Biochemist: The target is an inclusion body protein from Bacteroidota, possibly just one domain of it, with this sequence: MSSVKTVMLAAASTPQTQIGIALDTAYLESLPPGTQPSTGIYMIDNRAQLGSKNEGQMELSTVCFAGDRVGWYLVPIDPTRGDTVQITGFNVSSGNVFAGSSGYPQPTTNLAYWIGRAVNAGSQTYQVQILLTDSSGSKYFINWDPYITCK

The binder is a nanobody, numbered sequentially along its chain, and it starts as: QVKLEESGGGSVQTGGSLRLTCAASGRTFSTLTMGWFRQAPGKEREFVSGIGPSGGNTGYADSVKGRFTISRDNAKNTVDLQMNSLKPEDTAIYYCAASEYRQISGYPGPYDYWGQGTQVTVSS

The two are predicted to dock like this:
Amino acid sequence: MSSVKTVMLAAASTPQTQIGIALDTAYLESLPPGTQPSTGIYMIDNRAQLGSKNEGQMELSTVCFAGDRVGWYLVPIDPTRGDTVQITGFNVSSGNVFAGSSGYPQPTTNLAYWIGRAVNAGSQTYQVQILLTDSSGSKYFINWDPYITCK
Amino acid sequence: QVKLEESGGGSVQTGGSLRLTCAASGRTFSTLTMGWFRQAPGKEREFVSGIGPSGGNTGYADSVKGRFTISRDNAKNTVDLQMNSLKPEDTAIYYCAASEYRQISGYPGPYDYWGQGTQVTVSS
């Protein structure tokens, strides 16, 4: 059954490059303050056959094509914990694949699903920033830096 | 709504020890994540150590691990940083910071409240 996370954009403008991010929220919420996560974030995409590297790892290196819309969606691995997950922002570390207002990732009505556009060829490191909220309302901030190469 | 005031800074020789204290005013201290940051001249502010609301979950930058110990006393609304085996590269202004987030993993984190800082100078 399709989840509530299926965005209203899927019928009209589905991103060509899709990045899924599975989160071990129990582990991530246990990390000491100031610690960079070394695991618990598992990224996959639909571009593995075209050259993406590090499938299933937290620093996925996605291959996409110029003009692609790129989608990122979050899912907690254990849906029974009552955790909610959302992206709160992106940073550009290097490169300009997502340059300008037309390329920069923007939230959809599902805050766990953001869409940007690969406007320039080249390689980019970027930072994904997320908020986890547990069932008691406690908030956890996490970020990490994956890669994208736009052909 | 939360005010933070650092104390305990000063000058010490290499190998010496100092204890910094951050006093917080506010009734919600026990729900805050607390951290220590430092900024050396000409450098960016960097994370030193952090401690979760209950005091049991502590984190340290690699450069201070094994030498510094963070602790908190929720009855006194204080956070301490015990600094042992000090080195000249530990010279910096040290800032206490607090966040309403229960956990902050990654850099830089959303710390909402900051003290004015206290100078630590380690001479060779």

Where do they meet?

Structural biologist: Mainly at a target loop, Leu31 to Pro37, and a target strand, Lys139 to Trp144. The binder's CDR3 forms backbone hydrogen bonds with both, while its Thr33 and Phe47 rest against the loop. All the structures and effects here come from computed predictions, with nothing measured.

Biochemist: With that design as the baseline, could glutamine in place of Gly106, plus serine in place of Tyr107, tighten the binder's hold?

Structural biologist: No, the predicted hold is far looser. The backbones of Gly106 and Tyr107 bond to target Thr35 and Asn143, respectively. The variant has no reliable placement on the target, and I can't separate the two mutations.

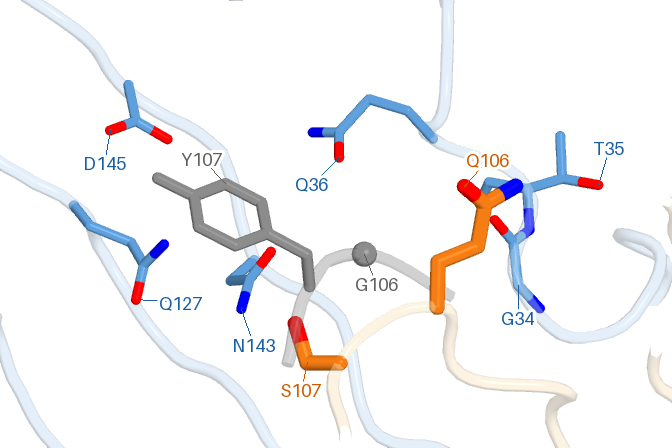
Glutamine in place of Gly106 and serine in place of Tyr107, overlaid on the earlier pose near target Thr35 and Asn143, with old side chains gray, new ones orange and target residues blue. Each close-up shows one of several predicted models, with close polar atoms joined by dashes; only those that persist from model to model count as bonds in the text.

Biochemist: Does glutamate in place of Tyr101 raise, lower or preserve binding?

Structural biologist: It lowers predicted binding sharply. The tyrosine lies against target Leu131, Lys139, Tyr140 and Phe141, and with glutamate no convincing complex emerges. A charged carboxylate probably suits that largely hydrophobic patch poorly, despite the lysine.

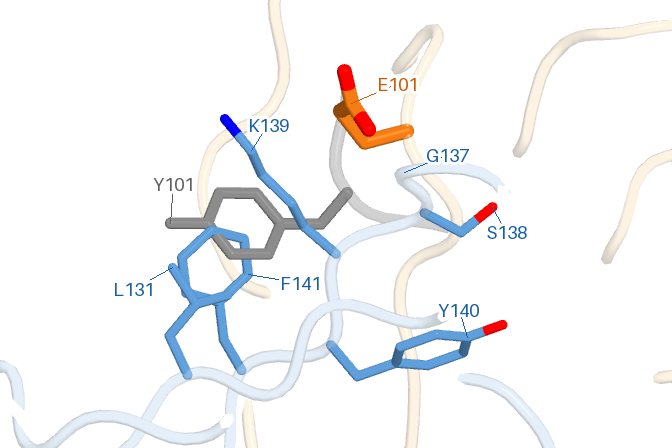
Glutamate in place of Tyr101, beside target Leu131, Lys139, Tyr140 and Phe141.

Biochemist: Does the variant with asparagine in place of Gly59, in CDR2, outperform the baseline?

Structural biologist: No, it is predicted to underperform badly. Gly59 only grazes target Pro32 and Pro33, yet the variant's position becomes uncertain. There may be no room for a side chain, though such light contact doesn't establish that.

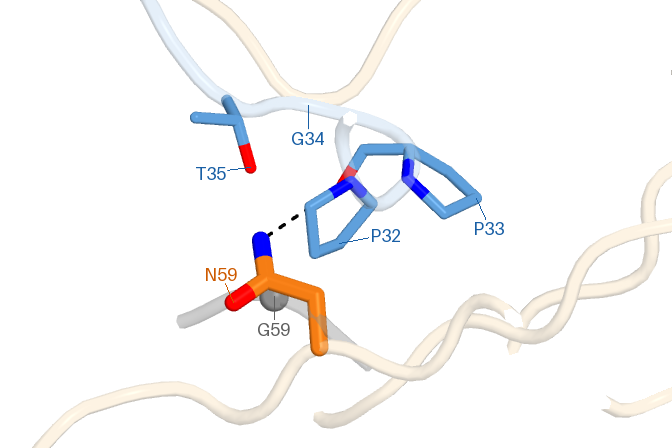
Asparagine in place of Gly59, near target Pro32 and Pro33.

Biochemist: Would you expect isoleucine in place of Gln103, with valine in place of Ser105, to destabilise the complex?

Structural biologist: Yes, it is likely destabilised. Both original residues touch target Leu31 and pair with the strand's backbone, and Gln103 also donates a hydrogen bond to Leu31's backbone. Isoleucine's side chain can't do that, which may contribute, but the variant gives no dependable pose to inspect.

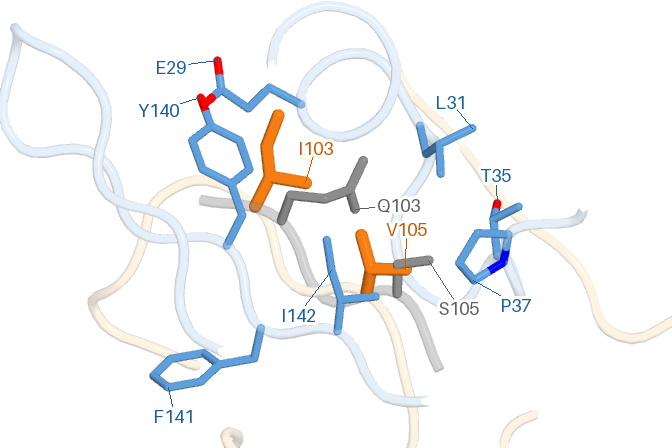
Isoleucine in place of Gln103 and valine in place of Ser105, near target Leu31, Tyr140 and Phe141.

Biochemist: Is lysine in place of Gln103, with glutamate in place of Gly109, bad news for binding?

Structural biologist: Yes, very bad news in the prediction. Gln103 sits against target Leu31 and Tyr140, while Gly109 just brushes target Phe141. The variant finds no clear fit, perhaps because charges arrive beside hydrophobic groups, although either mutation could be responsible.

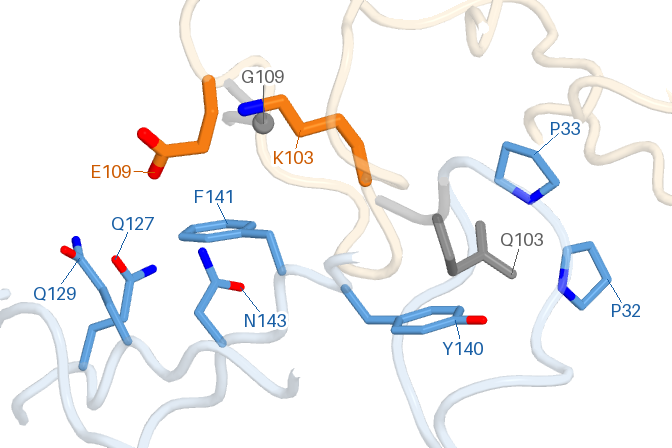
Lysine in place of Gln103 and glutamate in place of Gly109, overlaid on the earlier pose near target Tyr140 and Phe141.

Biochemist: Could valine in place of Thr33, in CDR1, give a tighter hold?

Structural biologist: Yes, the predicted hold is tighter. Both side chains rest on target Pro33, but valine trades a hydroxyl for a methyl at nearly the same size, which plausibly suits the nonpolar proline ring. Binder Ile104 also gains contact with target Phe141. Val33 joins the baseline.

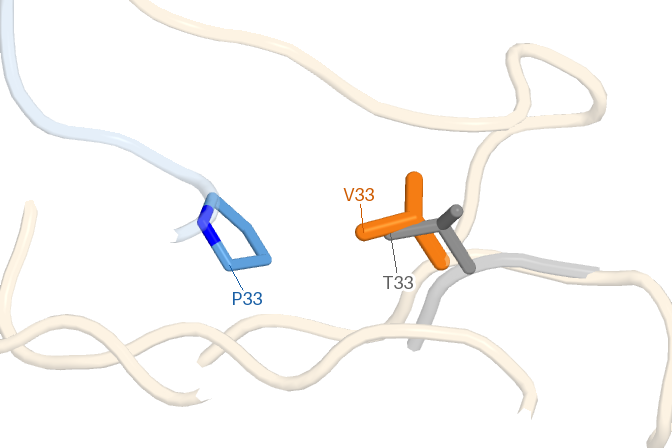
Valine in place of Thr33, next to target Pro33.

Biochemist: What do phenylalanine in place of Tyr101 and methionine in place of Ile104 do to binding?

Structural biologist: Together they lower it greatly in the prediction. Tyr101 and Ile104 both lean on target Phe141, and Ile104's backbone bonds to target Gly34. Although the mutations look conservative, the variant can't be placed reliably. The missing hydroxyl or the unbranched methionine could matter; the contacts don't say which.

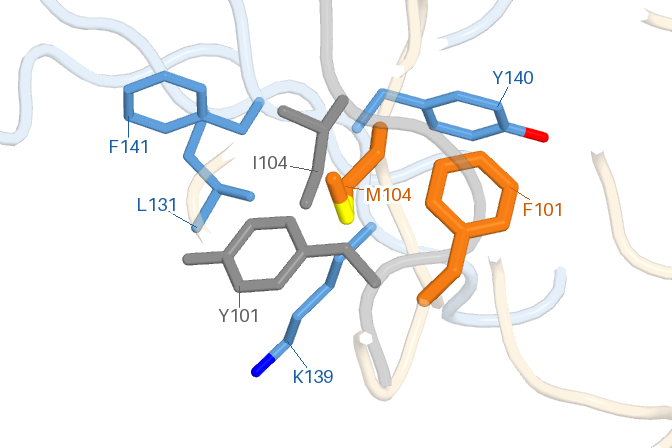
Phenylalanine in place of Tyr101 and methionine in place of Ile104, overlaid on the earlier pose near target Leu131 and Phe141.

Biochemist: Is it fair to say that tyrosine in place of Ser105, with serine in place of Gly109, beats the baseline?

Structural biologist: No, its predicted binding falls far short. Ser105 pairs with the backbone of target Phe141 and Asn143, and Gly109 skims Phe141. A bulky ring might crowd that pairing, but with two mutations and no trustworthy pose, that is conjecture.

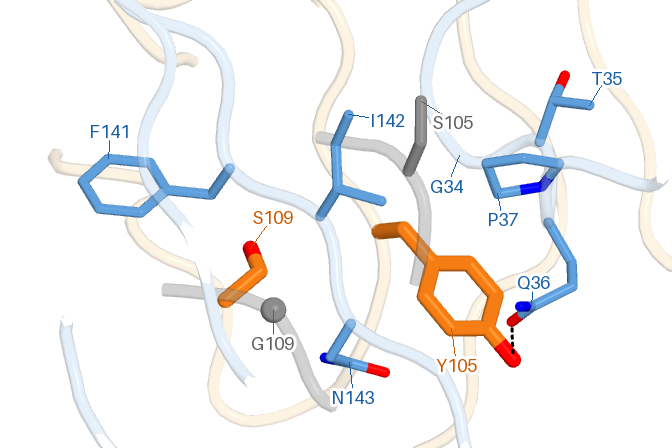
Tyrosine in place of Ser105 and serine in place of Gly109, near target Phe141, Ile142 and Asn143.

Biochemist: Would aspartate in place of Tyr101 destabilise the complex?

Structural biologist: Yes, I expect a much less stable complex, and no definite arrangement appears. Like glutamate, aspartate removes the ring covering target Leu131 and Phe141 and adds a negative charge, suggesting that this patch prefers a broad, uncharged partner.

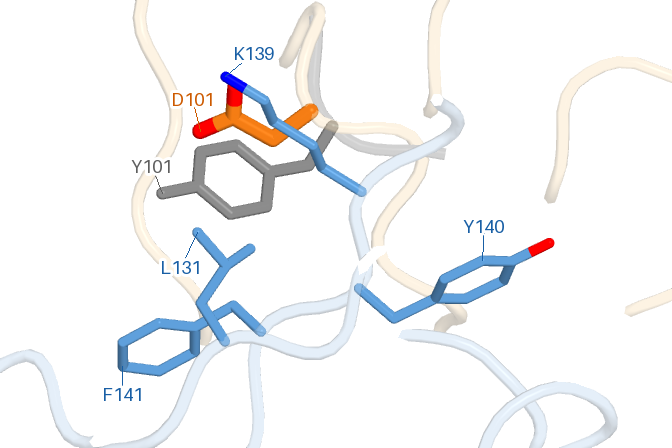
Aspartate in place of Tyr101, overlaid on the earlier pose beside target Leu131, Lys139 and Phe141.

Biochemist: Is asparagine in place of Gly106 good or bad news?

Structural biologist: Bad news for predicted binding. In this baseline the glycine lightly touches target Gly34 through Gln36, and Asn143. Asparagine settles against Gly34, but binder Ser105 and Tyr107 lose their hydrogen bonds to Asn143, and binder Tyr101 leaves target Tyr140. Fitting in a side chain seems to pull the CDR3 away from the strand.

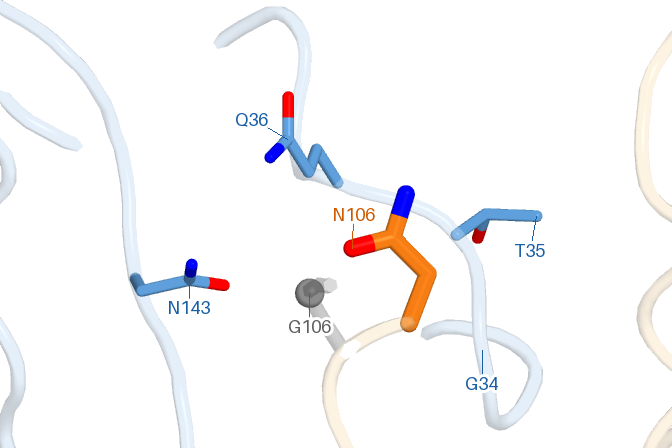
Asparagine in place of Gly106, near target Gly34, Thr35, Gln36 and Asn143.

Biochemist: Could glycine in place of Ile104 strengthen the grip?

Structural biologist: No, the modelled grip is much weaker, with no settled pose. Glycine could in principle keep the backbone bond to target Gly34, so I suspect the lost packing against target Phe141, or a floppier CDR3.

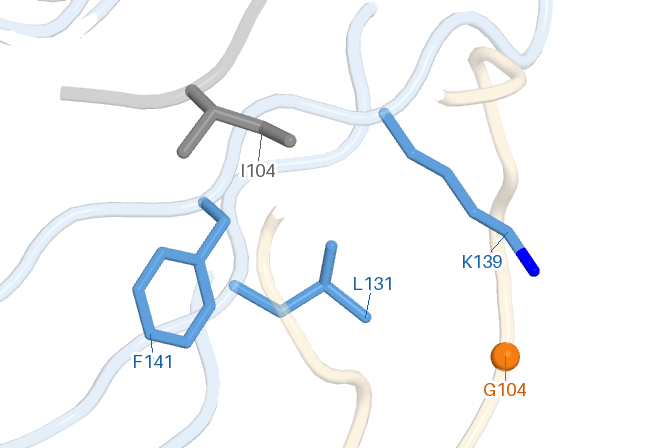
Glycine in place of Ile104, overlaid on the earlier pose near target Leu131, Lys139 and Phe141.

Biochemist: Which way does glycine in place of Ser105 move binding?

Structural biologist: Steeply down, as computed. Serine touches target Leu31 while its backbone pairs with target Phe141 and Asn143, and the glycine variant has no secure placement. Backbone bonds need the chain held in shape, and glycine's flexibility may undermine that.

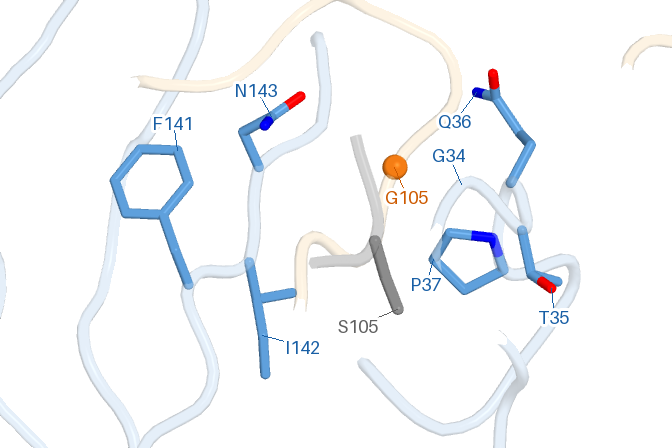
Glycine in place of Ser105, near target Phe141, Ile142 and Asn143.

Biochemist: Does asparagine in place of Pro110 outperform the baseline?

Structural biologist: No, it does far worse in the prediction, and its position is unresolved. Proline rests on target Phe141 and restricts the CDR3 backbone. A polar, more flexible asparagine probably gives up both advantages.

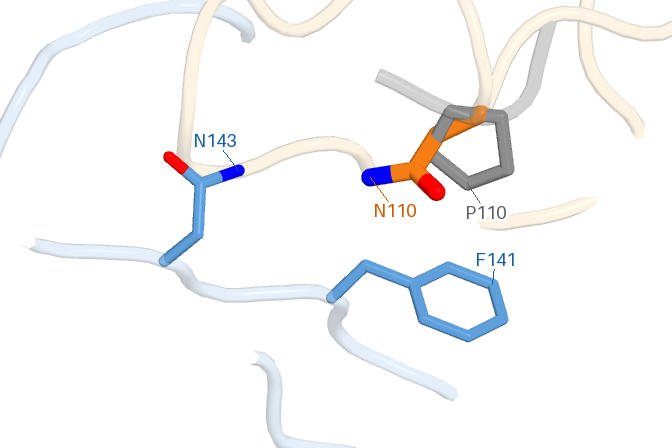
Asparagine in place of Pro110, near target Phe141 and Asn143.

Biochemist: Would you expect asparagine in place of Ser105, with phenylalanine in place of Tyr107, to destabilise the complex?

Structural biologist: No, it is likely stabilised, and the pose shifts. Ser105 touched target Leu31 and paired with target Phe141 and Asn143. Asn105 instead pairs with target Thr35, rests on target Pro37 and hydrogen-bonds to Asn143's backbone. Tyr107's backbone bonded to target Gln127 and Asn143, whereas Phe107 lies against target Gly34.

Elsewhere, binder Pro53 gains contact with target Pro33, and binder Asn57 trades its bond to target Leu31 for bonds to Pro33 and Thr35. Binder Phe47 loses Gly34, and binder Tyr101 loses target Tyr140. Asparagine's amide may help bridge the target's loop and strand, but neither mutation can be credited alone. Both join Val33 in the baseline.

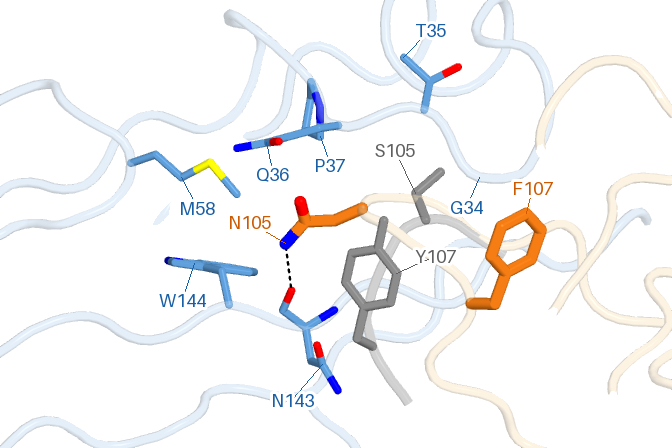
Asparagine in place of Ser105 and phenylalanine in place of Tyr107, near target Gly34, Thr35, Pro37 and Asn143.

Biochemist: Is tyrosine in place of Val33 bad news for binding?

Structural biologist: Yes, the predicted loss is large. In the shifted pose valine makes only glancing contact with target Pro33, and tyrosine yields no credible complex. Given valine's earlier gain over threonine, I infer that this position suits something small and nonpolar.

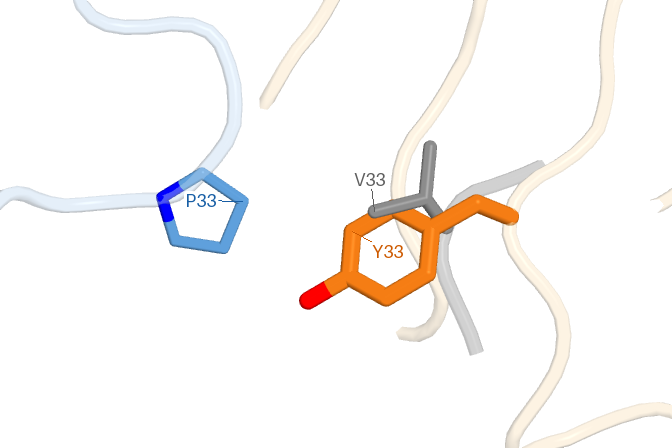
Tyrosine in place of Val33, near target Pro33.

Biochemist: Could lysine in place of Gln103, on its own, tighten the hold?

Structural biologist: No, the computed hold is far looser, without a clear pose. Gln103 now contributes a backbone bond to target Gly34, which lysine could also make, so the contacts leave this unexplained.

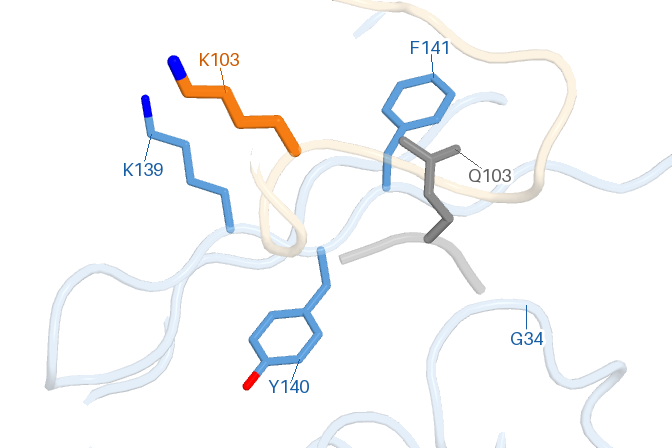
Lysine in place of Gln103, overlaid on the earlier pose near target Gly34, Lys139 and Tyr140.

Biochemist: On this baseline, does glycine in place of Ile104 raise, lower or preserve binding?

Structural biologist: It lowers predicted binding markedly again. The isoleucine now nestles among target Leu28, Pro37, Tyr140 and Ile142, with its backbone paired to target Phe141. Glycine would leave that hydrophobic pocket empty, which probably explains why the variant can't be positioned with confidence.

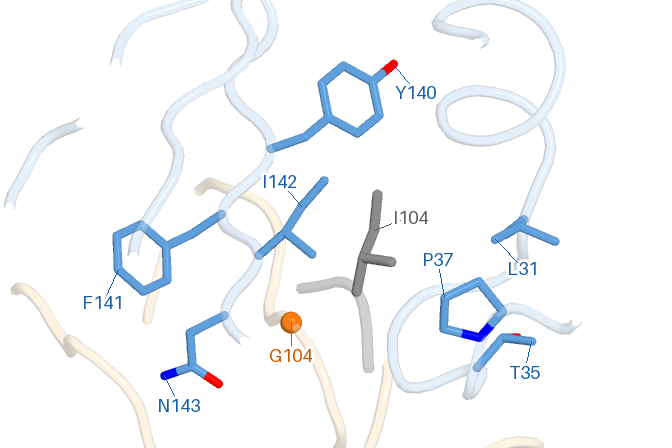
Glycine in place of Ile104, overlaid on the earlier pose near target Pro37, Tyr140 and Ile142.

Biochemist: Does aspartate in place of Ile104, with glycine in place of Phe107, outperform the baseline?

Structural biologist: No, it is predicted to do far worse, with no reliable fit. Aspartate would put a charge in the hydrophobic pocket, and glycine removes the ring lying on target Gly34. Either could be costly.

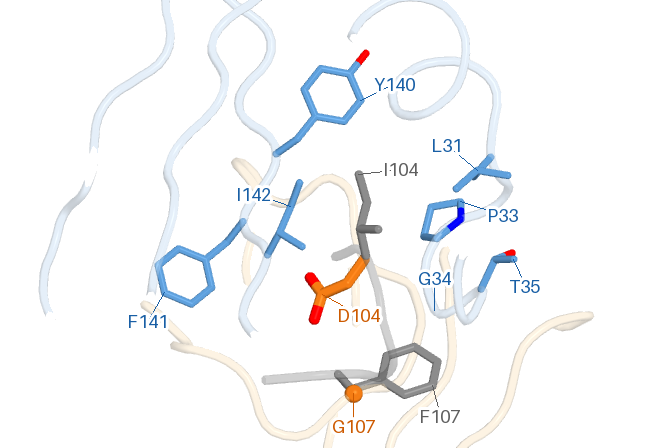
Aspartate in place of Ile104 and glycine in place of Phe107, overlaid on the earlier pose near target Gly34, Tyr140 and Ile142.

Biochemist: Which design comes out best overall?

Structural biologist: The one carrying Val33, Asn105 and Phe107. Its predicted binding is far better than the starting design's, though confidence in the modelled interface is only moderate. Its sequence is: QVKLEESGGGSVQTGGSLRLTCAASGRTFSTLVMGWFRQAPGKEREFVSGIGPSGGNTGYADSVKGRFTISRDNAKNTVDLQMNSLKPEDTAIYYCAASEYRQINGFPGPYDYWGQGTQVTVSS

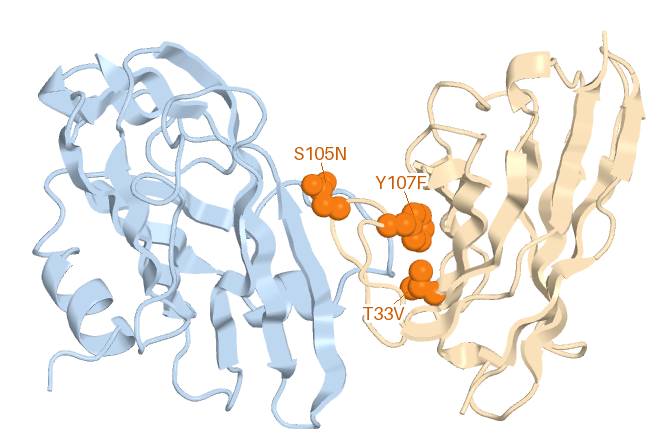
The whole final complex, with the target pale blue, the binder pale orange and the side chains that differ from the start as orange spheres.

Biochemist: So what does this target want from a binder?

Structural biologist: The predictions favor a CDR3 that forms backbone bonds with both the target's strand and its loop, through binder Arg102 to Gly106. Hydrophobic packing surrounds those bonds: binder Ile104 fills the pocket at target Leu28, Pro37, Tyr140 and Ile142, binder Tyr101 covers target Leu131 and Phe141, and binder Pro108 and Pro110 also meet Phe141. Against the target loop, they favor a small nonpolar residue at binder position 33, hydrogen bonds from binder Asn57, and Asn105 with Phe107 as a pair.

They argue against acidic residues at binder position 101, lysine at 103, glycine at 104 or 105, a large ring at 33, and asparagine at 110. Binder Gly59 and Gly106 are best kept, since even asparagine is predicted to weaken binding at either.